The site on this target, a secreted protein from Micromonosporaceae, posed a mixed chemical problem. Its strands carried many aromatic side chains, while an adjoining loop was rich in acidic ones, so a binder had to cover ring surfaces and also satisfy charged groups. Binding effects and structures were predicted computationally, with no experimental measurement behind them.

Target sequence: MSGMRRLAYAAATTLLALGGTAIATTPAQAAPPGCWYGDGHYQQAGGFITGYRYWFCEDGNDIPLSVSVQRYLSPGVYETVASGSGEATYYCGGTAYNVYRTTGTSDFAILCS

Starting nanobody: QVQLAETGGGLVQPGGARTLSCAASESIKKFFALGWYRQAPGKPRELVAEISKIGTERYGDSLKGRFTISRDNAANTVNLQMNNLAPEDTALYYCNAERYLRGEWYDYWGQGTQVTVSS

Structure prediction before any mutation:
């Protein structure tokens, strides 16, 4: 399989698929012609977490969408730690395990505090 | 078919510098991410540097500060500046591009350019 693969877990050993709810993602509007919705995240343990969210367009003139990085605090409770247009990046202050999500994605665990 | 062509490899003295360049057969604005990976014999391919569509840079462990990635939209290239090279930097360096098209992700790879740091 060859696709967008984020290599952010350089030193991290554990990808825990914690139970969590993806933020609802696809915009209600129809896709612009020649464009497709996409979201995701990439990260480096102890470094950063970046979420991205776009209408990706065949001509390369992608349309950025609002996106946030959220830290899980407790069931049903998240705090926004970064937001942006097209991309949002949270820079880690330390290496404690936490659970995050980005707009459109499921929860993931990472050494990032 | 997207084609990526690396140039700039060769033999270099320890402590030296070298710039690698990757030219793309399509406009580089169409790629979500462009980057450089390297593979030394007997080792897995590893990230060297990556630059996203909006300019976010990532580097392999311990390479930040010595290696710098940049994109040049006018020349349609992505470039890797390598400074203070050491024998452990000897590897085949590959250009990579990632594109989201029609709901799917695609990876494209160059053939690689050899960098050899002599002792």
């Amino acid at each position: 399989m060859s696709g967008m693969r984020r290599l952010a877990y350089a030193a991290a050993t554990t990808l825990l698929a914690l139970g969590g709810t993806a933020i609802a993602t696809t915009p209600a509007q129809a896709a612009p012609p020649g464009c497709w919705y996409g979201d995701g995240h990439y990260q480096q343990a102890g470094g950063f977490i970046t979420g991205y969210r776009y209408w990706f367009c065949e001509d390369g003139n992608d349309i950025p969408l609002s996106v946030s990085v959220q830290r899980y605090l407790s069931p049903g409770v998240y705090e926004t730690v970064a937001s942006g247009s097209g991309e949002a990046t949270y820079y880690c202050g330390g290496t404690a395990y936490n659970v995050y999500r980005t707009t459109g994605t499921s929860d993931f665990a990472i050494l990032c505090s | 078919q997207v084609q990526l062509a690396e140039t700039g490899g060769g033999l270099v003295q320890p402590g030296g510098a070298r710039t690698l360049s990757c030219a793309a057969s399509e406009s580089i604005k169409k790629f979500f991410a462009l980057g450089w990976y390297r593979q030394a014999p007997g080792k897995p391919r590893e990230l060297v540097a990556e630059i996203s569509k909006i300019g976010t840079e990532r580097y392999g462990d311990s390479l930040k500060g010595r290696f710098t990635i940049s994109r040049d939209n006018a020349a349609n290239t992505v470039n890797l500046q390598m400074n203070n090279l050491a024998p452990e930097d000897t590897a085949l360096y590959y250009c990579n591009a990632e594109r989201y098209l029609r709901g799917e992700w695609y990876d494209y790879w160059g053939q690689g350019t050899q960098v050899t740091v002599s002792s």

Residues were numbered sequentially along each chain, rather than by an antibody scheme. All replacements were in the binder, and each round was compared with the reference, the best design up to that point.

Round 1 tested K30R/K53Y. K30 in CDR1 had touched target D59, while K53 in CDR2 had formed a salt bridge with target D62 and a hydrogen bond to the G60 backbone. The variant ranked far worse. It could not be placed reliably on the target, possibly because tyrosine lacked the charge to pair with D62.

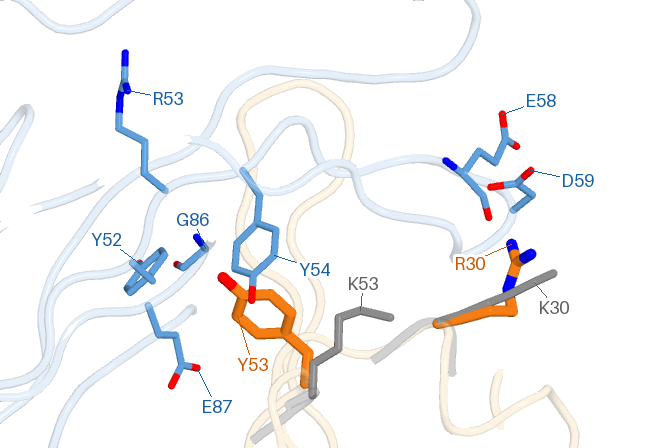
K30R/K53Y laid onto the reference pose near target Y54, E58 and D59, with old side chains gray, new ones orange and target residues blue. Only one of the repeated predictions is pictured each time, with dashes for its possible hydrogen bonds; the description keeps to bonds found in a majority of the models.

Round 2 introduced R99K/R102P in CDR3. R99 had hydrogen-bonded to the backbone of target E58, and R102 had paired with its carboxylate and touched target W36. Predicted binding was weaker. The pose shifted, K99 found no steady partner and P102 kept only W36, suggesting that the hold on E58 had been useful.

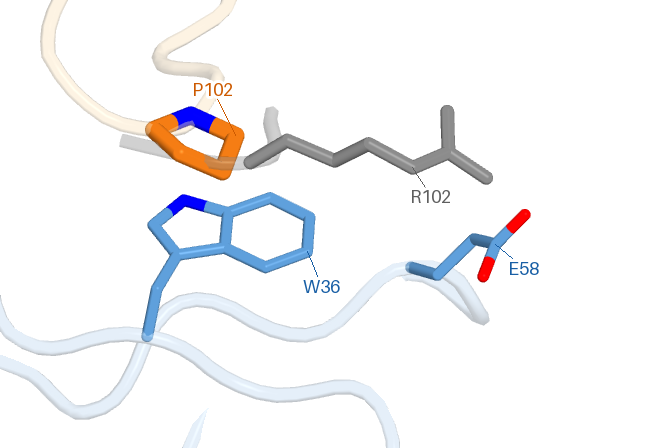
R102P beside target W36 and E58.

Round 3 combined K30L/Y100L. K30 had contacted target D59; Y100 in CDR3 had lain against target W36, Y37, G38 and F56, with a hydrogen bond to the Y37 backbone. The pair scored below the reference. L30 still reached D59, but L100 kept only W36 and F56, so leucine probably covered this patch less well than a ring.

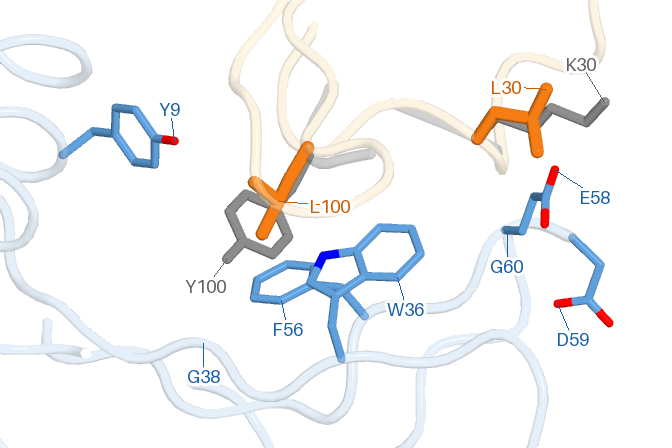
Y100L and K30L with target W36, G38, F56 and D59.

In round 4, R99F alone replaced the arginine bonded to the target E58 backbone. The design ranked worse. F99 made no lasting contact, the pose moved, and neighboring Y100 lost target W36 and its bond to target Y37. A phenyl ring cannot donate the hydrogen bond that arginine supplied, which likely explained the decline.

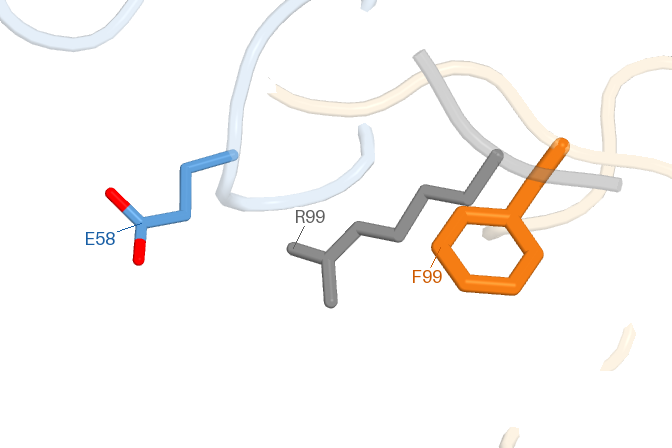
R99F near target E58.

Round 5 applied R58V/R99Y/R102I. R58 in CDR2 had rested on target F48, and the other arginines had engaged target E58. Predicted binding weakened. V58 retained F48 and I102 retained target W36, but the salt bridge was gone and Y99 only grazed E58. Nonpolar bulk appeared a poor substitute opposite this acidic residue.

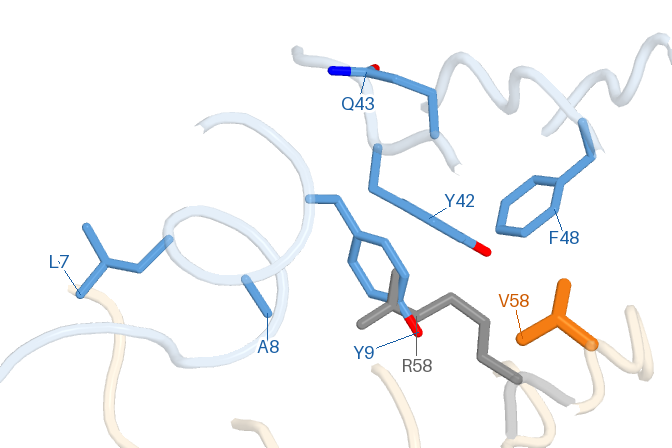
R58V with target Y42, Q43 and F48.

Round 6 made W105Y/D107G in CDR3, where W105 had covered target Y52 and F56 and D107 had bonded to the target G3 backbone. The variant scored far below the reference. No dependable pose emerged; the smaller ring, the missing carboxylate or both may have been responsible.

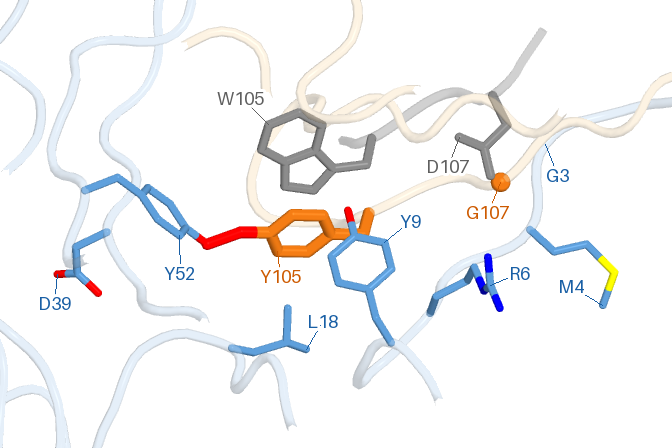
W105Y and D107G near target G3, R6 and Y52.

Round 7 paired F32Y/R58A. F32 in CDR1 had sat among target R6, Y42, Y52 and F56, and R58 against target F48. This design ranked better and became the reference. Y32 kept the aromatic contacts, exchanged R6 for target M4 and hydrogen-bonded to target E87, while A58 still touched F48. The added hydroxyl plausibly helped, although its effect was not isolated.

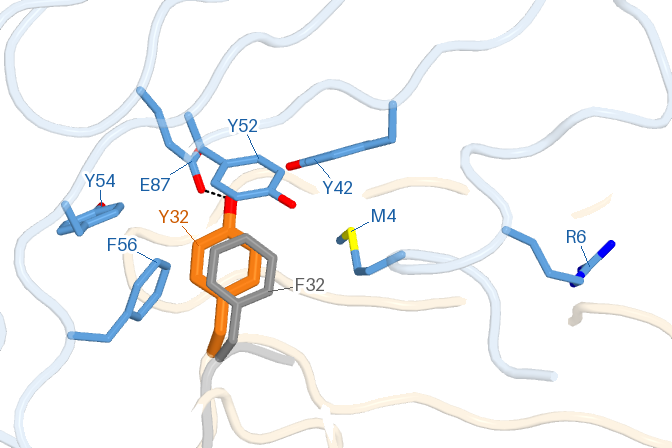
F32Y among target Y42, Y52, F56 and E87.

Round 8 brought S52T/A58K/Y100F. S52 in CDR2 had bonded to target E87, A58 had touched target F48, and Y100 had spanned target W36 to G38 and F56. Predicted binding was stronger, and all were carried forward. In a shifted pose, T52 both bonded to and lay against E87, K58 added target Y42 and a hydrogen bond to T50, and F100 met target Y9, G38 and F56. Binder E50 and E98 formed salt bridges with target R5. The gain could not be assigned to any one replacement.

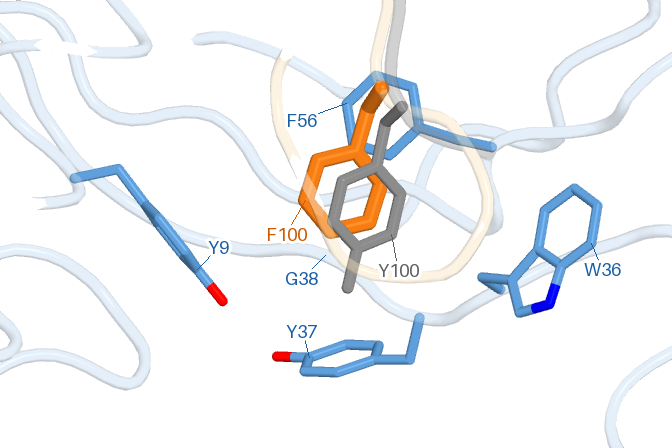
Y100F with target Y9, W36, G38 and F56.

Round 9 examined E98F/Y106F in CDR3. E98 had paired with target R5, touched G3 and bonded to the M4 and R5 backbone; Y106 had no regular partner. The result ranked worse. F98 touched only target R6 and F106 remained unengaged, pointing to the lost polar contacts as a possible cause.

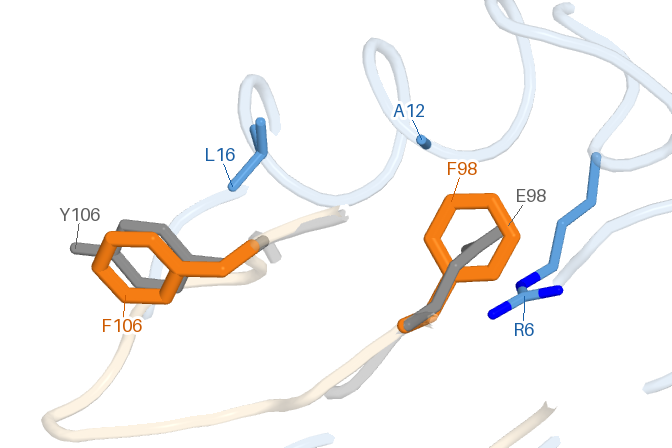
E98F and Y106F near target R6, with the old binder laid onto the new pose.

Round 10 tested T52S/E98N/F100Y at positions that had contacted, respectively, target E87, the G3 to R5 segment, and Y9, G38 and F56. It scored below the reference. The pose changed: S52 kept its hydrogen bond and Y100 regained the bond to target Y37, but N98 only brushed target L7. Loss of the salt bridges to R5 may have outweighed that recovery.

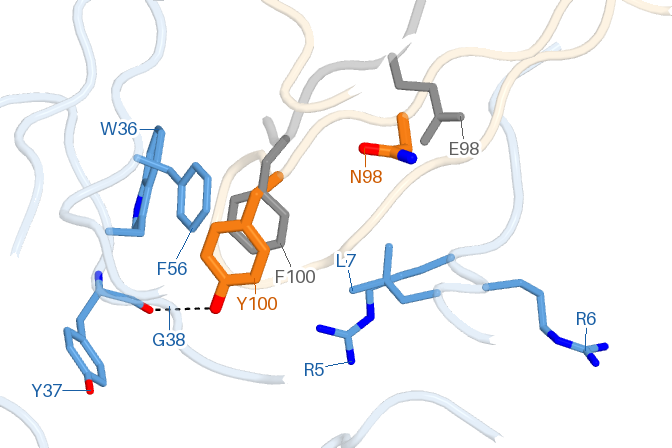
F100Y and E98N with target R5, L7, Y37 and F56.

Round 11 introduced I54F/K58R/E98L. I54 in CDR2 had touched target E87, K58 had engaged target Y42, F48 and T50, and E98 had paired with target R5. Predicted binding was weaker. As the binder shifted, F54 met target Y54, R58 lacked the T50 bond, and L98 touched target R6. Polar contacts had again been traded for nonpolar ones, perhaps unfavorably.

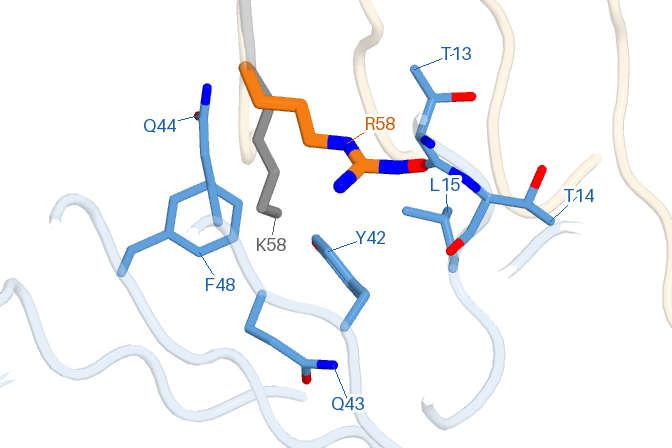
K58R near target Y42, Q44 and F48, with the old binder laid onto the new pose.

In round 12, K53A alone removed the lysine that held target D62 and the G60 backbone. The design ranked far worse. Its position on the target became uncertain, implying that this side chain anchored the binder to the acidic loop.

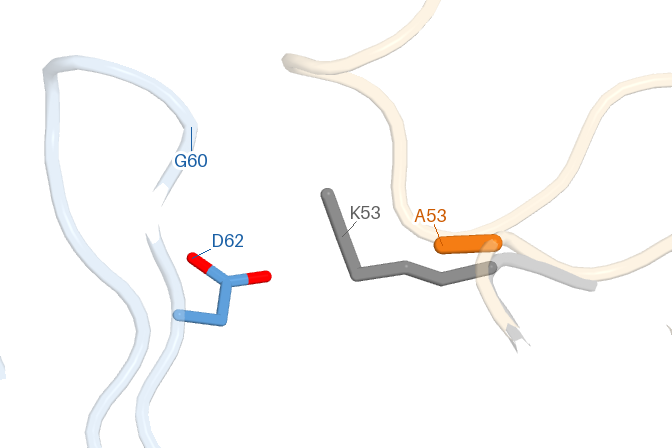
K53A laid onto the reference pose beside target G60 and D62.

In round 13, I54G removed the side chain resting on target E87. The variant scored above the reference and replaced it. G54 scarcely contacted target Y54 and E87, but the pose adjusted so that Y32 lay against target Y52 and E87, and binder E50 traded its salt bridge with target R5 for a hydrogen bond to Y42. Removing bulk probably let neighboring residues settle against the strands.

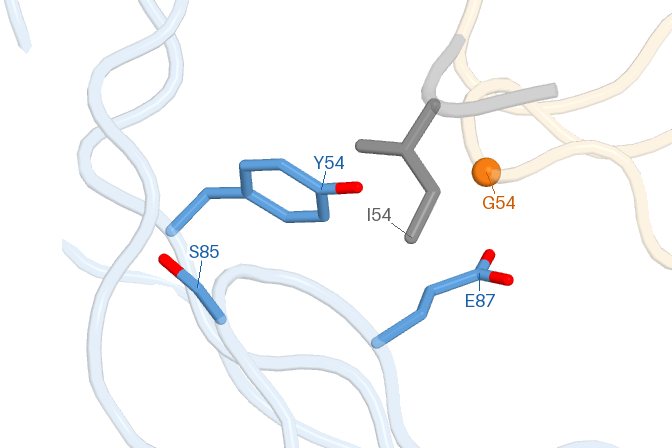
I54G near target Y54, S85 and E87.

Round 14 combined Y32F/G54F/E98G. Y32 had touched target Y52, Y54 and F56 and bonded to E87, G54 had made marginal contact, and E98 by then had no steady partner. Predicted binding was much weaker. F54 spread over target T50, Y52, Y54 and E87, G98 stayed unengaged, and the pose moved. F32 and T52 made no bond to E87, and K53 lost target G60, suggesting that the larger contact patch had cost important hydrogen bonds.

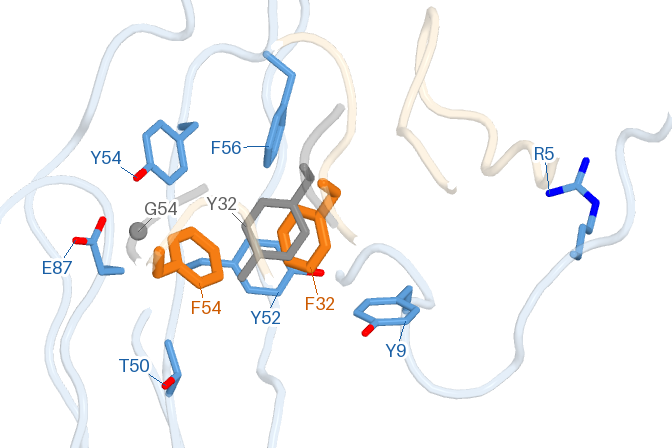
Y32F and G54F with target T50, Y52, Y54, F56 and E87.

Round 15 made K53Q, at the lysine bound to target G60 and D62. It scored far below the reference. The complex could not be modelled with confidence. Glutamine can donate hydrogen bonds but is neutral and shorter, so the position appeared to need lysine's charge and reach.

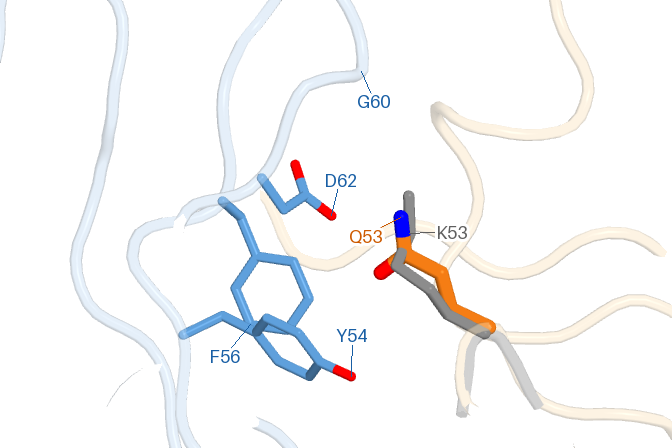
K53Q laid onto the reference pose near target G60 and D62.

Round 16 applied K30Y/Y32F/G54L. K30 had touched target D59 and G60, Y32 had bonded to target E87 amid the aromatic rings, and G54 had lain lightly near target Y54 and E87. The design ranked far worse. Y30 kept its partners, F32 lost the hydrogen bond, and L54 contacted target Y54, G86 and E87. The shifted pose drew binder T56 off target Y42 and F48. As in round 14, the missing hydroxyl and added bulk were likely but inseparable causes.

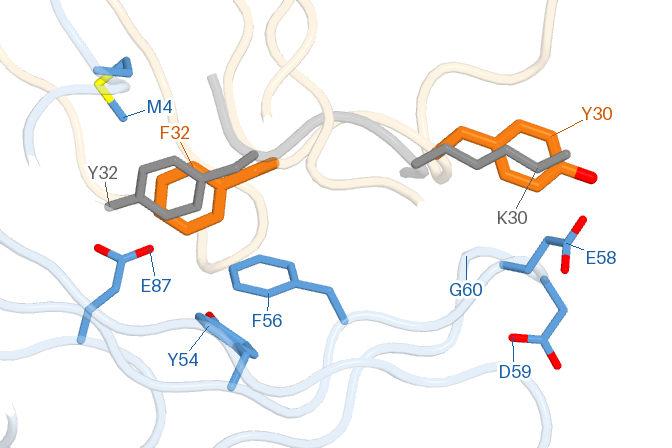
Y32F and K30Y with target Y54, F56, D59, G60 and E87.

Round 17 tested T52I/Y59L in CDR2. T52 had touched target Y42 and bonded to E87, and Y59 had bonded to target Q44 through its backbone. Predicted binding was about the same, and the reference was retained. L59 preserved the backbone bond, while I52 lay against target Y42, T50 and E87. That packing and a new bond from the G54 backbone to E87 may have offset the hydrogen bonds lost by residues 52 and 56.

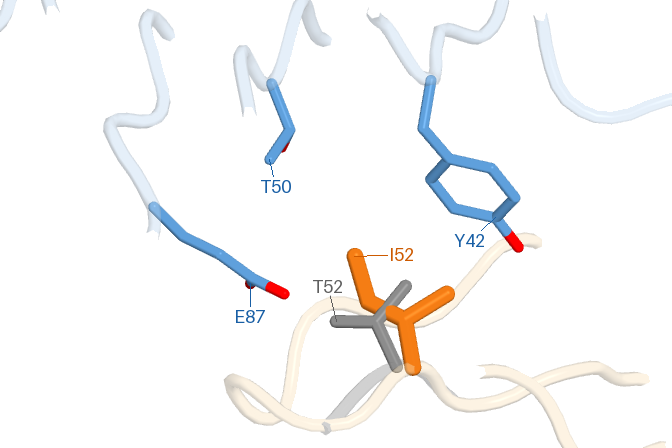
T52I with target Y42, T50 and E87.

In round 18, K58A shortened a residue that touched target Y42, Q44 and F48 and bonded to the Q43 backbone. It ranked about level with the reference, which was kept. A58 held the same neighbors without the hydrogen bond, so the lysine's charged tip apparently added little in this pose.

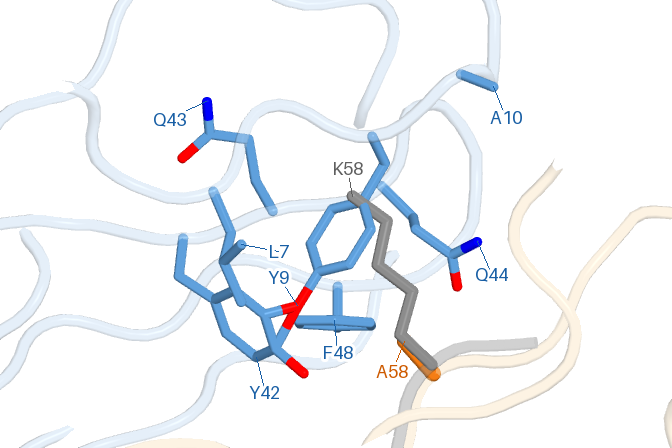
K58A with target Y42, Q43, Q44 and F48.

The best design came from round 13 and carried F32Y/S52T/I54G/R58K/Y100F. It ranked far better than the starting nanobody, and its interface was predicted with confidence.

Final sequence: QVQLAETGGGLVQPGGARTLSCAASESIKKFYALGWYRQAPGKPRELVAEITKGGTEKYGDSLKGRFTISRDNAANTVNLQMNNLAPEDTALYYCNAERFLRGEWYDYWGQGTQVTVSS

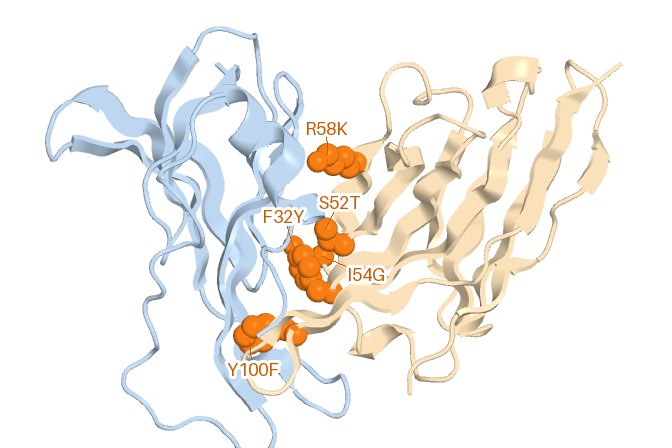
The final complex, with the target pale blue, the binder pale orange and side chains that differ from the start as orange spheres.

The predictions favored a binder that held the acidic loop with K53, against target D62 and G60, and with R99, against the target E58 backbone. Across the strands they favored rings: Y32 on target Y52, Y54 and F56 with a hydroxyl for E87, F100 on target W36 to G38 and F56, and W105 on target Y52 and F56. Support for those rings came from combined replacements and was less direct. CDR2 fared best with glycine at 54, while T52 and T56 supplied hydrogen bonds to target E87. Position 58 accepted lysine or alanine, and T52I/Y59L was tolerated. The changes to avoid were a neutral residue at 53, an aromatic one at 99, bulk at 54 and, less certainly, loss of the hydroxyl at 32 or smaller side chains in place of the CDR3 rings.